# Reading a nanobody's predicted grip on a DUF3221 domain, change by change

Target, DUF3221 domain-containing protein from Bacillaceae: MKKKYNLLLILFISSLLFACNTEDVKSIDEREVYVTFRGTIAKMITDDRAIVHWEEGGRTHRILVDLSVNSAVTFQVGDEVVVGYDGEIKESDPAQINTLSVELVD

Starting nanobody, numbered sequentially along the chain: DVQLQESGGGSVQAGGSLTLSCTASGLISRIYLMGWYRQAPGKERELIATIFSSGTIFYKDSVQGRFIITRDNTGDNTKSTVTLQMNRLKPEDTAVYYCNTDGSVTDEETWGQGTRVTVSS

The two are predicted to dock like this:
């Protein structure tokens, strides 16, 4: 059925997918793109995600942010946060990012 | 601007199944998410399932694997229907279930009137 749970087979398959991406497990951590934005938590979603409003250029952008990256903080609607991500934005509404950090402002 | 019609509640024995339905009509092209909340007596309303217009789905841990949210894409494009298939129901699932939508332009939430679900042991 599904053999994705066999880590040994997955490792071999991922090395054979070299044509698209030659990612080594440890080398993924060496991608050093880190971009931040400041926003306000507007809505809490299940699985420790939230919709964050980013005001930029006279517009409000909705960004889906993973709050579990900072489990030491209890976030709530209305909190102002600085969000770090890898610089890539998947265009949708809300826009999606790979969240790397979230910190409360003040 | 958006109207919600909920259906499908009722009473069932523990271990049983129910399917809730929520149909949104009106300015539905602006909806970016639809979801289900529930509220047990004396407790706060909690979000249990969300489906975004993109098709991305999130569940609360307590219902993951038992509840299934789906969007009905058949037929009339003037309406948007989501269903919540609730399987292996437990007495602690007893609550009023509310459909919720949110708009893409102004974050305008719309709430259903609530549908009672009772799970008896």

The structures and binding outcomes below are all computed, not measured, so an experiment could well disagree with them.

## Step 1: Y to F at position 59

The first change was Y to F at position 59, in CDR2 of the binder. It strips a hydroxyl from the side chain and keeps the aromatic ring. The template had no predicted pose reliable enough to say what Y59 touched.

Introduce this change and what you get, by prediction, is no real shift in binding. The template stayed as it was. The variant's pose was equally uncertain, so no contact can be credited or blamed. The plainest inference is that the hydroxyl was doing little that mattered here.

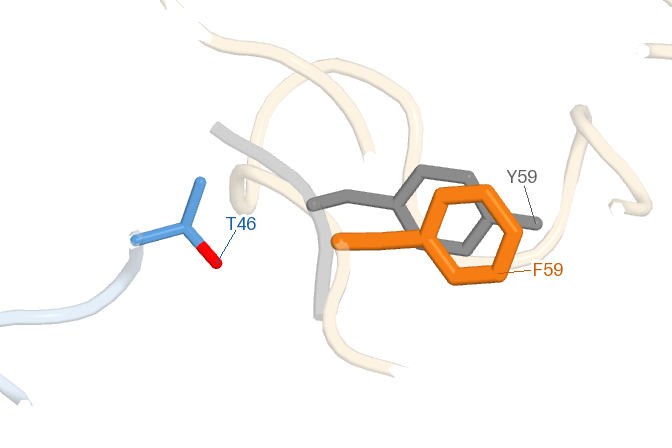
Y to F at position 59, with the old side chain in gray, the new one in orange and target residue T46 in blue. In every panel, a dashed line is a polar contact in that particular model; the text follows the consensus of the predictions, so the two can differ.

## Step 2: Y to M at position 32

Next came Y to M at position 32, in CDR1. This swaps an aromatic ring with a polar hydroxyl for a flexible, sulfur-containing chain. The template was still the starting design, so the contacts of Y32 could not be read with any trust.

If M is placed at position 32, binding is predicted to go down. The change was dropped. The variant had no dependable pose either, so the contacts don't explain the result. Methionine lacks both the ring and the hydroxyl, and the loss of either could be responsible.

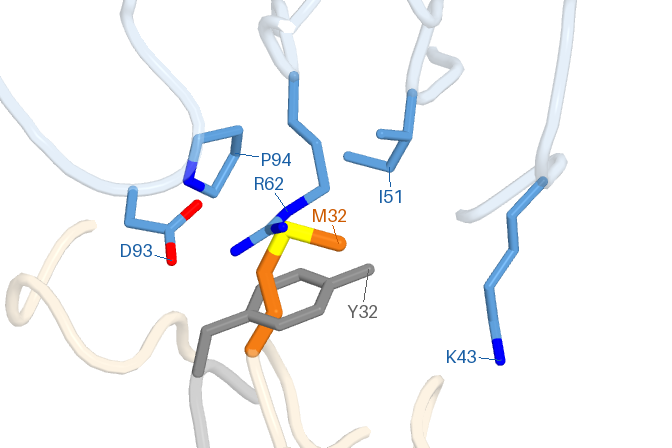
Y to M at position 32, shown with target residues K43, I51, R62, D93 and P94.

## Step 3: F to I at position 58

Position 58, also in CDR2, went from F to I, trading a flat aromatic ring for a smaller, branched aliphatic chain. As before, the template offered no reliable view of what F58 was touching.

F to I at position 58, when placed in the template, is predicted to shift binding favorably, and by a large margin. This variant became the new template. It also brought a pose that could be read with confidence, in which I58 sits against I45 and L64, two strand residues of the target. The likely reason is a match of kind and size: a compact aliphatic side chain suits an aliphatic patch.

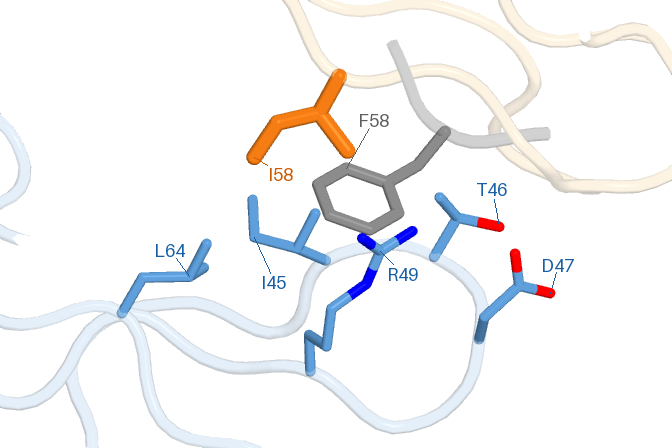
F to I at position 58, shown with target residues I45, T46, D47, R49 and L64.

## Step 4: Y to W at position 32

Position 32 was changed again, this time from Y to W. In the new template, Y32 hydrogen-bonded to the target's R62 and D93 and lay against both. Tryptophan is larger and has no hydroxyl.

It is Y to W at position 32 whose consequences are reported here: predicted binding worsens. The template was kept. W32 rested on K43, I51 and R62 instead, leaving D93. T56 picked up a hydrogen bond to Q96, but the backbone hydrogen bonds from L47 to T46 and from Y59 to R49 disappeared, as did the packing of D102 on K43. Tryptophan's extra bulk probably could not be housed without disturbing its surroundings.

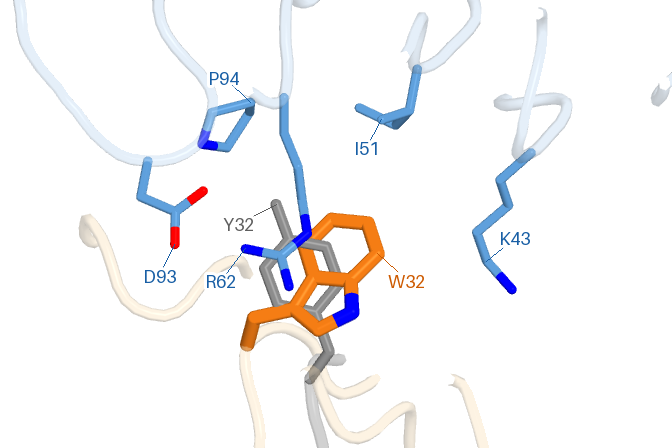
Y to W at position 32, shown with target residues K43, I51, R62, D93 and P94.

## Step 5: Y to N at position 32

The same residue, still bonded to R62 and D93 in the template, was then changed from Y to N. Asparagine can hydrogen-bond, but it is much smaller and has no ring.

Here's my read on Y to N at position 32: probably a large loss in affinity. The template did not move. The confident pose vanished too, so there are no new contacts to describe. Since asparagine is polar, polarity alone seems not to be enough at this position; the missing aromatic surface is the likelier problem.

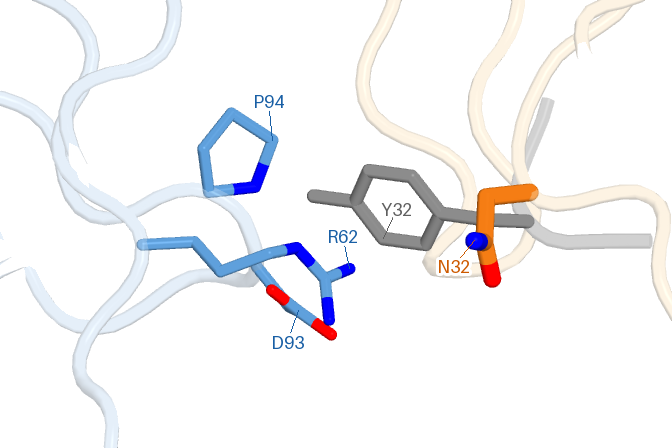
Y to N at position 32, shown with target residues R62, D93 and P94.

## Step 6: F to L at position 52

F to L at position 52 came next, in CDR2. In the template, F52 packed against the target's I51, on a strand, and P94, in a loop. Leucine is still hydrophobic, but smaller and not aromatic.

For the F to L variant, predicted binding probably deteriorates, and by a lot. The change was discarded. No trustworthy pose remained, so what L52 might touch is unknown. The inference is that leucine offers too little surface to cover both I51 and P94, and that greasiness alone does not make up for the ring.

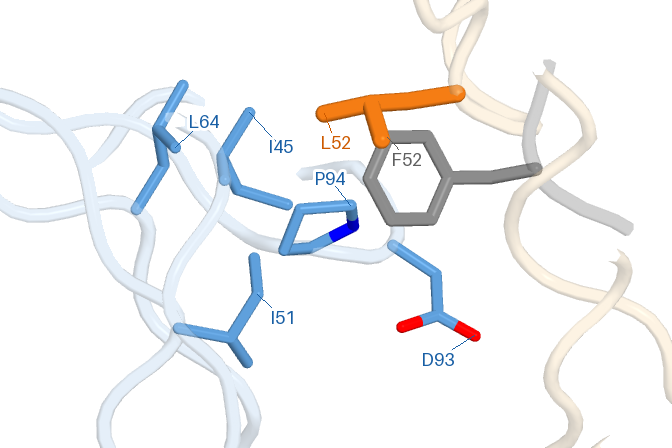
F to L at position 52, shown with target residues I45, I51, L64, D93 and P94.

## Step 7: S to T at position 54

S54, another CDR2 residue, became T, which adds one methyl group and keeps the hydroxyl. In the template, the S54 side chain hydrogen-bonded to the backbone of D93 in the target and nestled against that residue.

Introduce T at position 54 and what you get is a predicted decline in binding. The template stayed put. T54 kept both the hydrogen bond and the packing on D93, so the listed contacts do not account for the drop. The added methyl may be a poor fit in a tight spot, but that is only a guess.

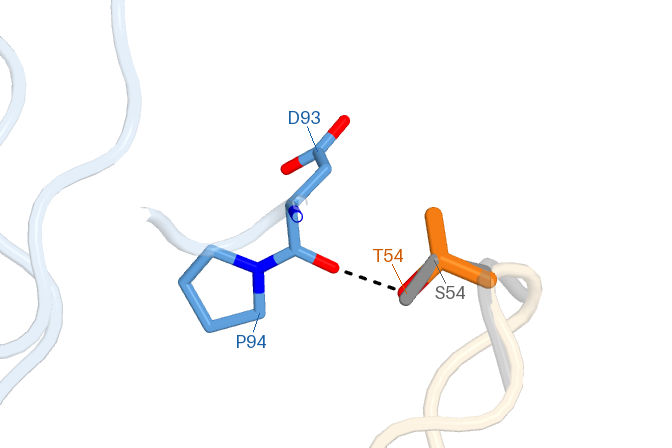
S to T at position 54, shown with target residues D93 and P94.

## Step 8: Y to N at position 59

Attention returned to position 59, now with Y changed to N. In the template, the backbone of Y59 hydrogen-bonded to R49 of the target, a contact that does not directly involve the side chain.

If N replaces Y at position 59, binding is expected to go down. The variant was not kept. N59 lost that backbone bond and made only marginal contact with T46 and R49. Nearby, L47 lost its backbone hydrogen bond to T46, K60 its packing on T46, and D61 its backbone hydrogen bond to D47, while S104 gained packing on R62. Losing the large ring probably loosened this whole stretch of the binder.

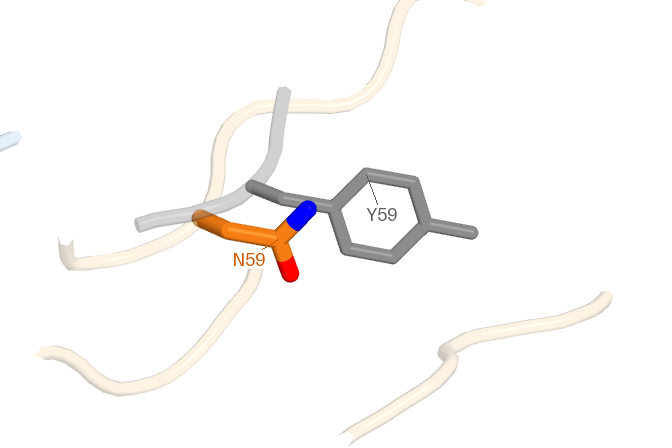
Y to N at position 59, where no target residue is close enough to be drawn.

## Step 9: Y to R at position 32

Position 32 was changed once more, from Y to R. The template's Y32 still bridged R62 and D93 through hydrogen bonds and packing. Arginine is long and positively charged.

Y to R at position 32, when placed in the template, is predicted to shift binding unfavorably, and strongly so. The template was retained. No confident pose survived. D93 might have welcomed a positive charge, but R62 carries one of its own, and repulsion between the two arginines is a reasonable suspicion.

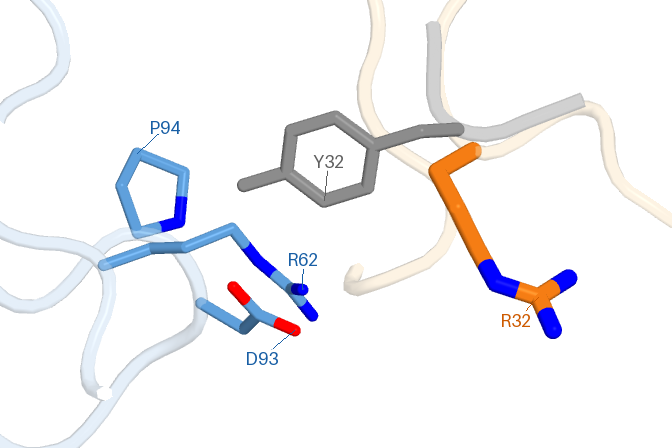
Y to R at position 32, laid onto the earlier design's pose, with target residues R62, D93 and P94.

## Step 10: S to L at position 104

This change moved to CDR3: S to L at position 104. In the template, S104 was only marginally in contact with the target's H53 and R62. Leucine is larger and hydrophobic.

It is S to L at position 104 whose consequences are reported here: predicted binding improves, by a wide margin. This variant became the new template, carrying I58 along with L104. The leucine packed on K43 and I51, and Y37, a framework residue, gained a hydrogen bond to K43. Y32 gave up its hydrogen bond to R62. The likely gain is hydrophobic surface, set against I51 and the aliphatic part of the lysine, where serine had offered little.

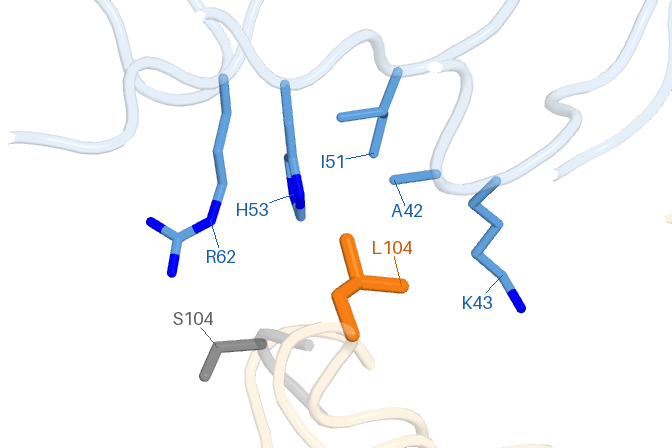
S to L at position 104, shown with target residues A42, K43, I51, H53 and R62.

## Step 11: E to D at position 109

E109, late in CDR3, was changed to D. The charge is the same, but the side chain is one carbon shorter. In the template, E109 formed a salt bridge with the target's K43.

Here's my read on E to D at position 109: probably a loss in affinity. The template was unchanged. D109 was left with only a slight brush against K43 and no salt bridge, and D61 no longer packed on D47. The shorter acid probably cannot reach the lysine properly.

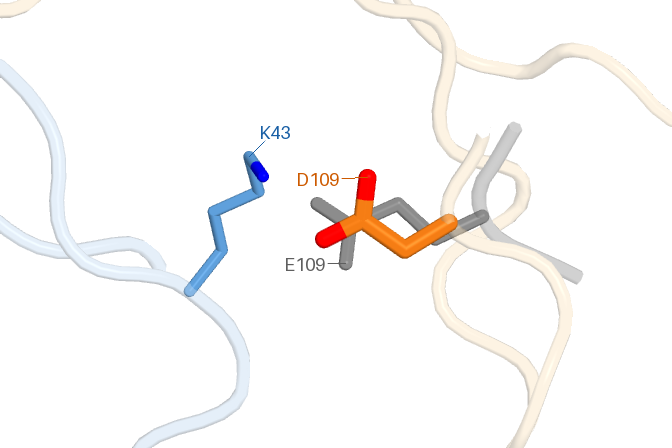
E to D at position 109, shown with target residue K43.

## Step 12: S to I at position 54

S54 was changed again, this time to I. The template's serine still held the backbone of D93 with a side-chain hydrogen bond and packed on that residue. Isoleucine is bulkier and has no polar group.

For the S to I variant, predicted binding probably deteriorates, and severely. It went no further. I54 still lay against D93, but the hydrogen bond was gone. A greasy side chain beside an aspartate, with nothing to offer the backbone, is a likely cause.

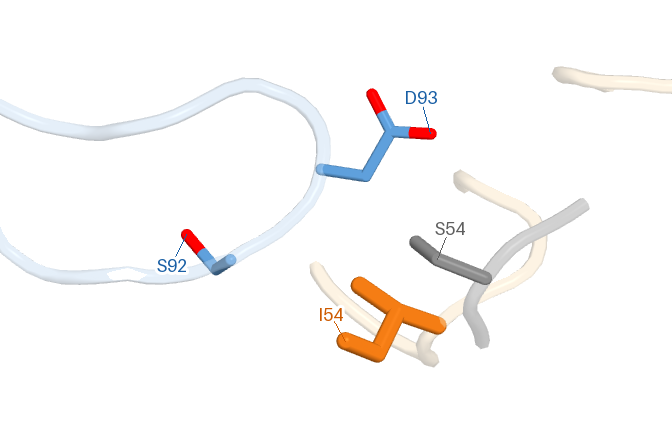
S to I at position 54, shown with target residues S92 and D93.

## Step 13: Y to W at position 59

Position 59 went from Y to W, exchanging one aromatic side chain for a larger one. In the template, Y59 made its backbone hydrogen bond to R49.

Introduce W at position 59 and what you get is a predicted decline in binding. The template held its place. W59 kept the bond to R49, but three neighboring contacts were lost: Y37's hydrogen bond to K43, L47's backbone hydrogen bond to T46, and K60's packing on T46. The larger ring may have pushed the surrounding residues slightly out of place.

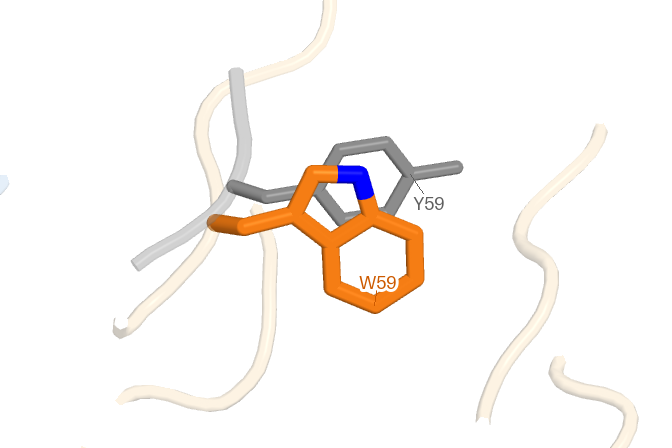
Y to W at position 59, where no target residue is close enough to be drawn.

## Step 14: N to S at position 100

N to S at position 100, in CDR3, swapped one small polar residue for a smaller one. The template's N100 made no more than a glancing contact with K43 of the target.

If S is placed at position 100, binding is predicted to stay about flat. The template kept its asparagine. S100 had no lasting contact with the target, which fits the outcome: little was there to lose.

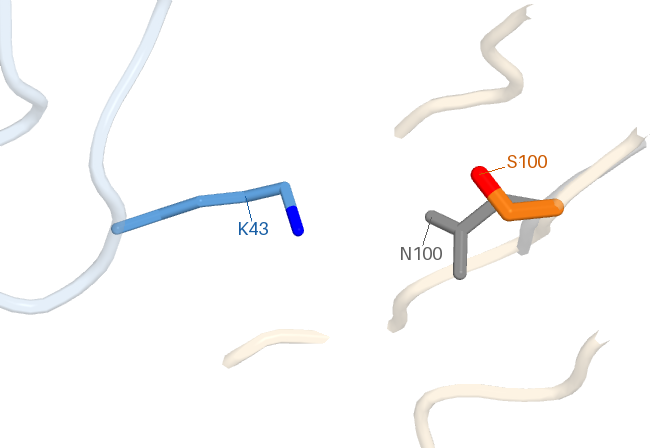
N to S at position 100, shown with target residue K43.

## Step 15: L to Q at position 104

Position 104 was changed from L to Q. The template's L104 packed on K43 and I51. Glutamine is similar in length but polar.

L to Q at position 104, when placed in the template, is predicted to shift binding unfavorably, and by a large margin. The leucine stayed. Q104 touched only R62, and lightly. Y37 lost its hydrogen bond to K43, although L47 gained packing on T46. The inference is that this spot rewards a hydrophobic side chain, and that length without greasiness does not replace it.

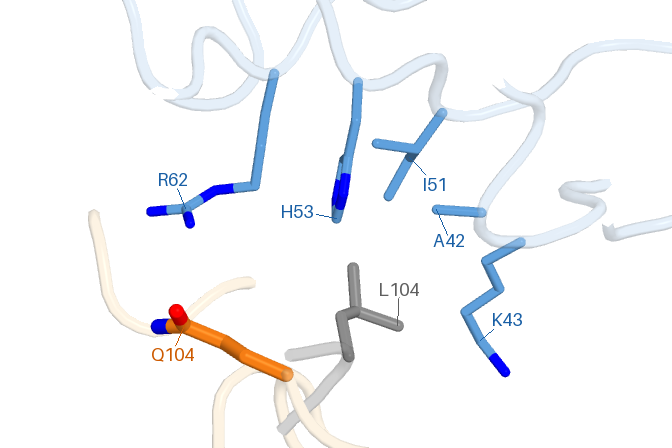
L to Q at position 104, shown with target residues A42, K43, I51, H53 and R62.

## Step 16: T to M at position 56

T56, in CDR2, was changed to M. In the template, the threonine side chain hydrogen-bonded to the backbone of D93. Methionine cannot make that bond in the same way, but it is longer and more hydrophobic.

It is T to M at position 56 whose consequences are reported here: predicted binding improves. This variant became the template. M56 gave up the bond to D93 and packed on P94 and Q96, in the same target loop. The added contact surface probably outweighed the lost hydrogen bond.

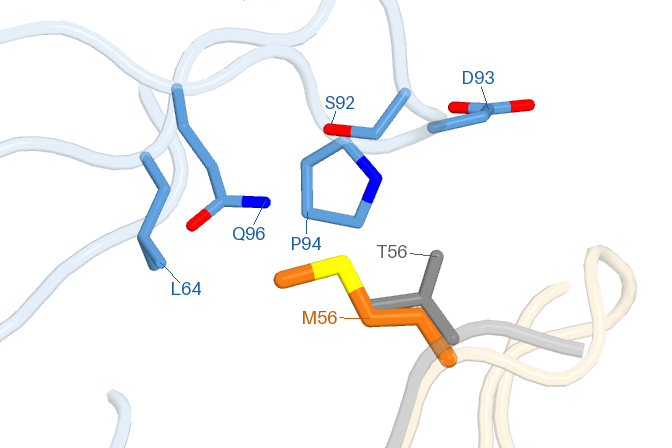
T to M at position 56, shown with target residues L64, S92, D93, P94 and Q96.

## The resulting design

The best design carries three changes from the start: I58, L104 and M56. Together they are predicted to bind far better than the starting nanobody, in a pose that is now confident.

Final nanobody: DVQLQESGGGSVQAGGSLTLSCTASGLISRIYLMGWYRQAPGKERELIATIFSSGMIIYKDSVQGRFIITRDNTGDNTKSTVTLQMNRLKPEDTAVYYCNTDGLVTDEETWGQGTRVTVSS

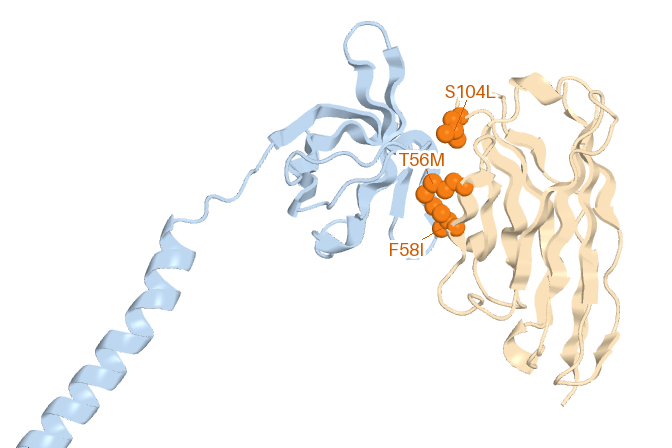
The whole final complex, with the target in pale blue, the binder in pale orange and the side chains that differ from the start as orange spheres.

## What this target wants from a binder

The predictions favor a hydrophobic core ringed by a few well-placed polar contacts. In CDR2, position 58 wants a compact aliphatic side chain against I45 and L64; isoleucine was far better than phenylalanine. Position 52 wants the aromatic ring of phenylalanine over I51 and P94, since leucine fell well short. Position 56 favors methionine's reach over P94 and Q96, even at the cost of a hydrogen bond. In CDR3, position 104 wants leucine on K43 and I51; both serine and glutamine were much weaker there.

The polar positions are more exacting. Position 32 favors tyrosine, whose ring and hydroxyl together serve R62 and D93; methionine, tryptophan, asparagine and arginine were all predicted to be worse. Position 54 wants a small serine bonded to the backbone of D93. Position 109 wants glutamate, long enough to pair with K43, and D102 adds a second negative charge beside that lysine. At position 59 tyrosine is a safe choice: asparagine and tryptophan both cost binding, while phenylalanine looked equivalent, though only in the starting design, where the pose was unclear. Position 100 seems tolerant, at least between asparagine and serine.

What to avoid follows from this: a positive charge at position 32 near R62, polar side chains over I51, a shortened acid opposite K43, and extra bulk at position 54. One untested spot deserves a look. The binder's D61 sits close to the target's D47, and although its backbone bonds there, the two like charges may work against each other.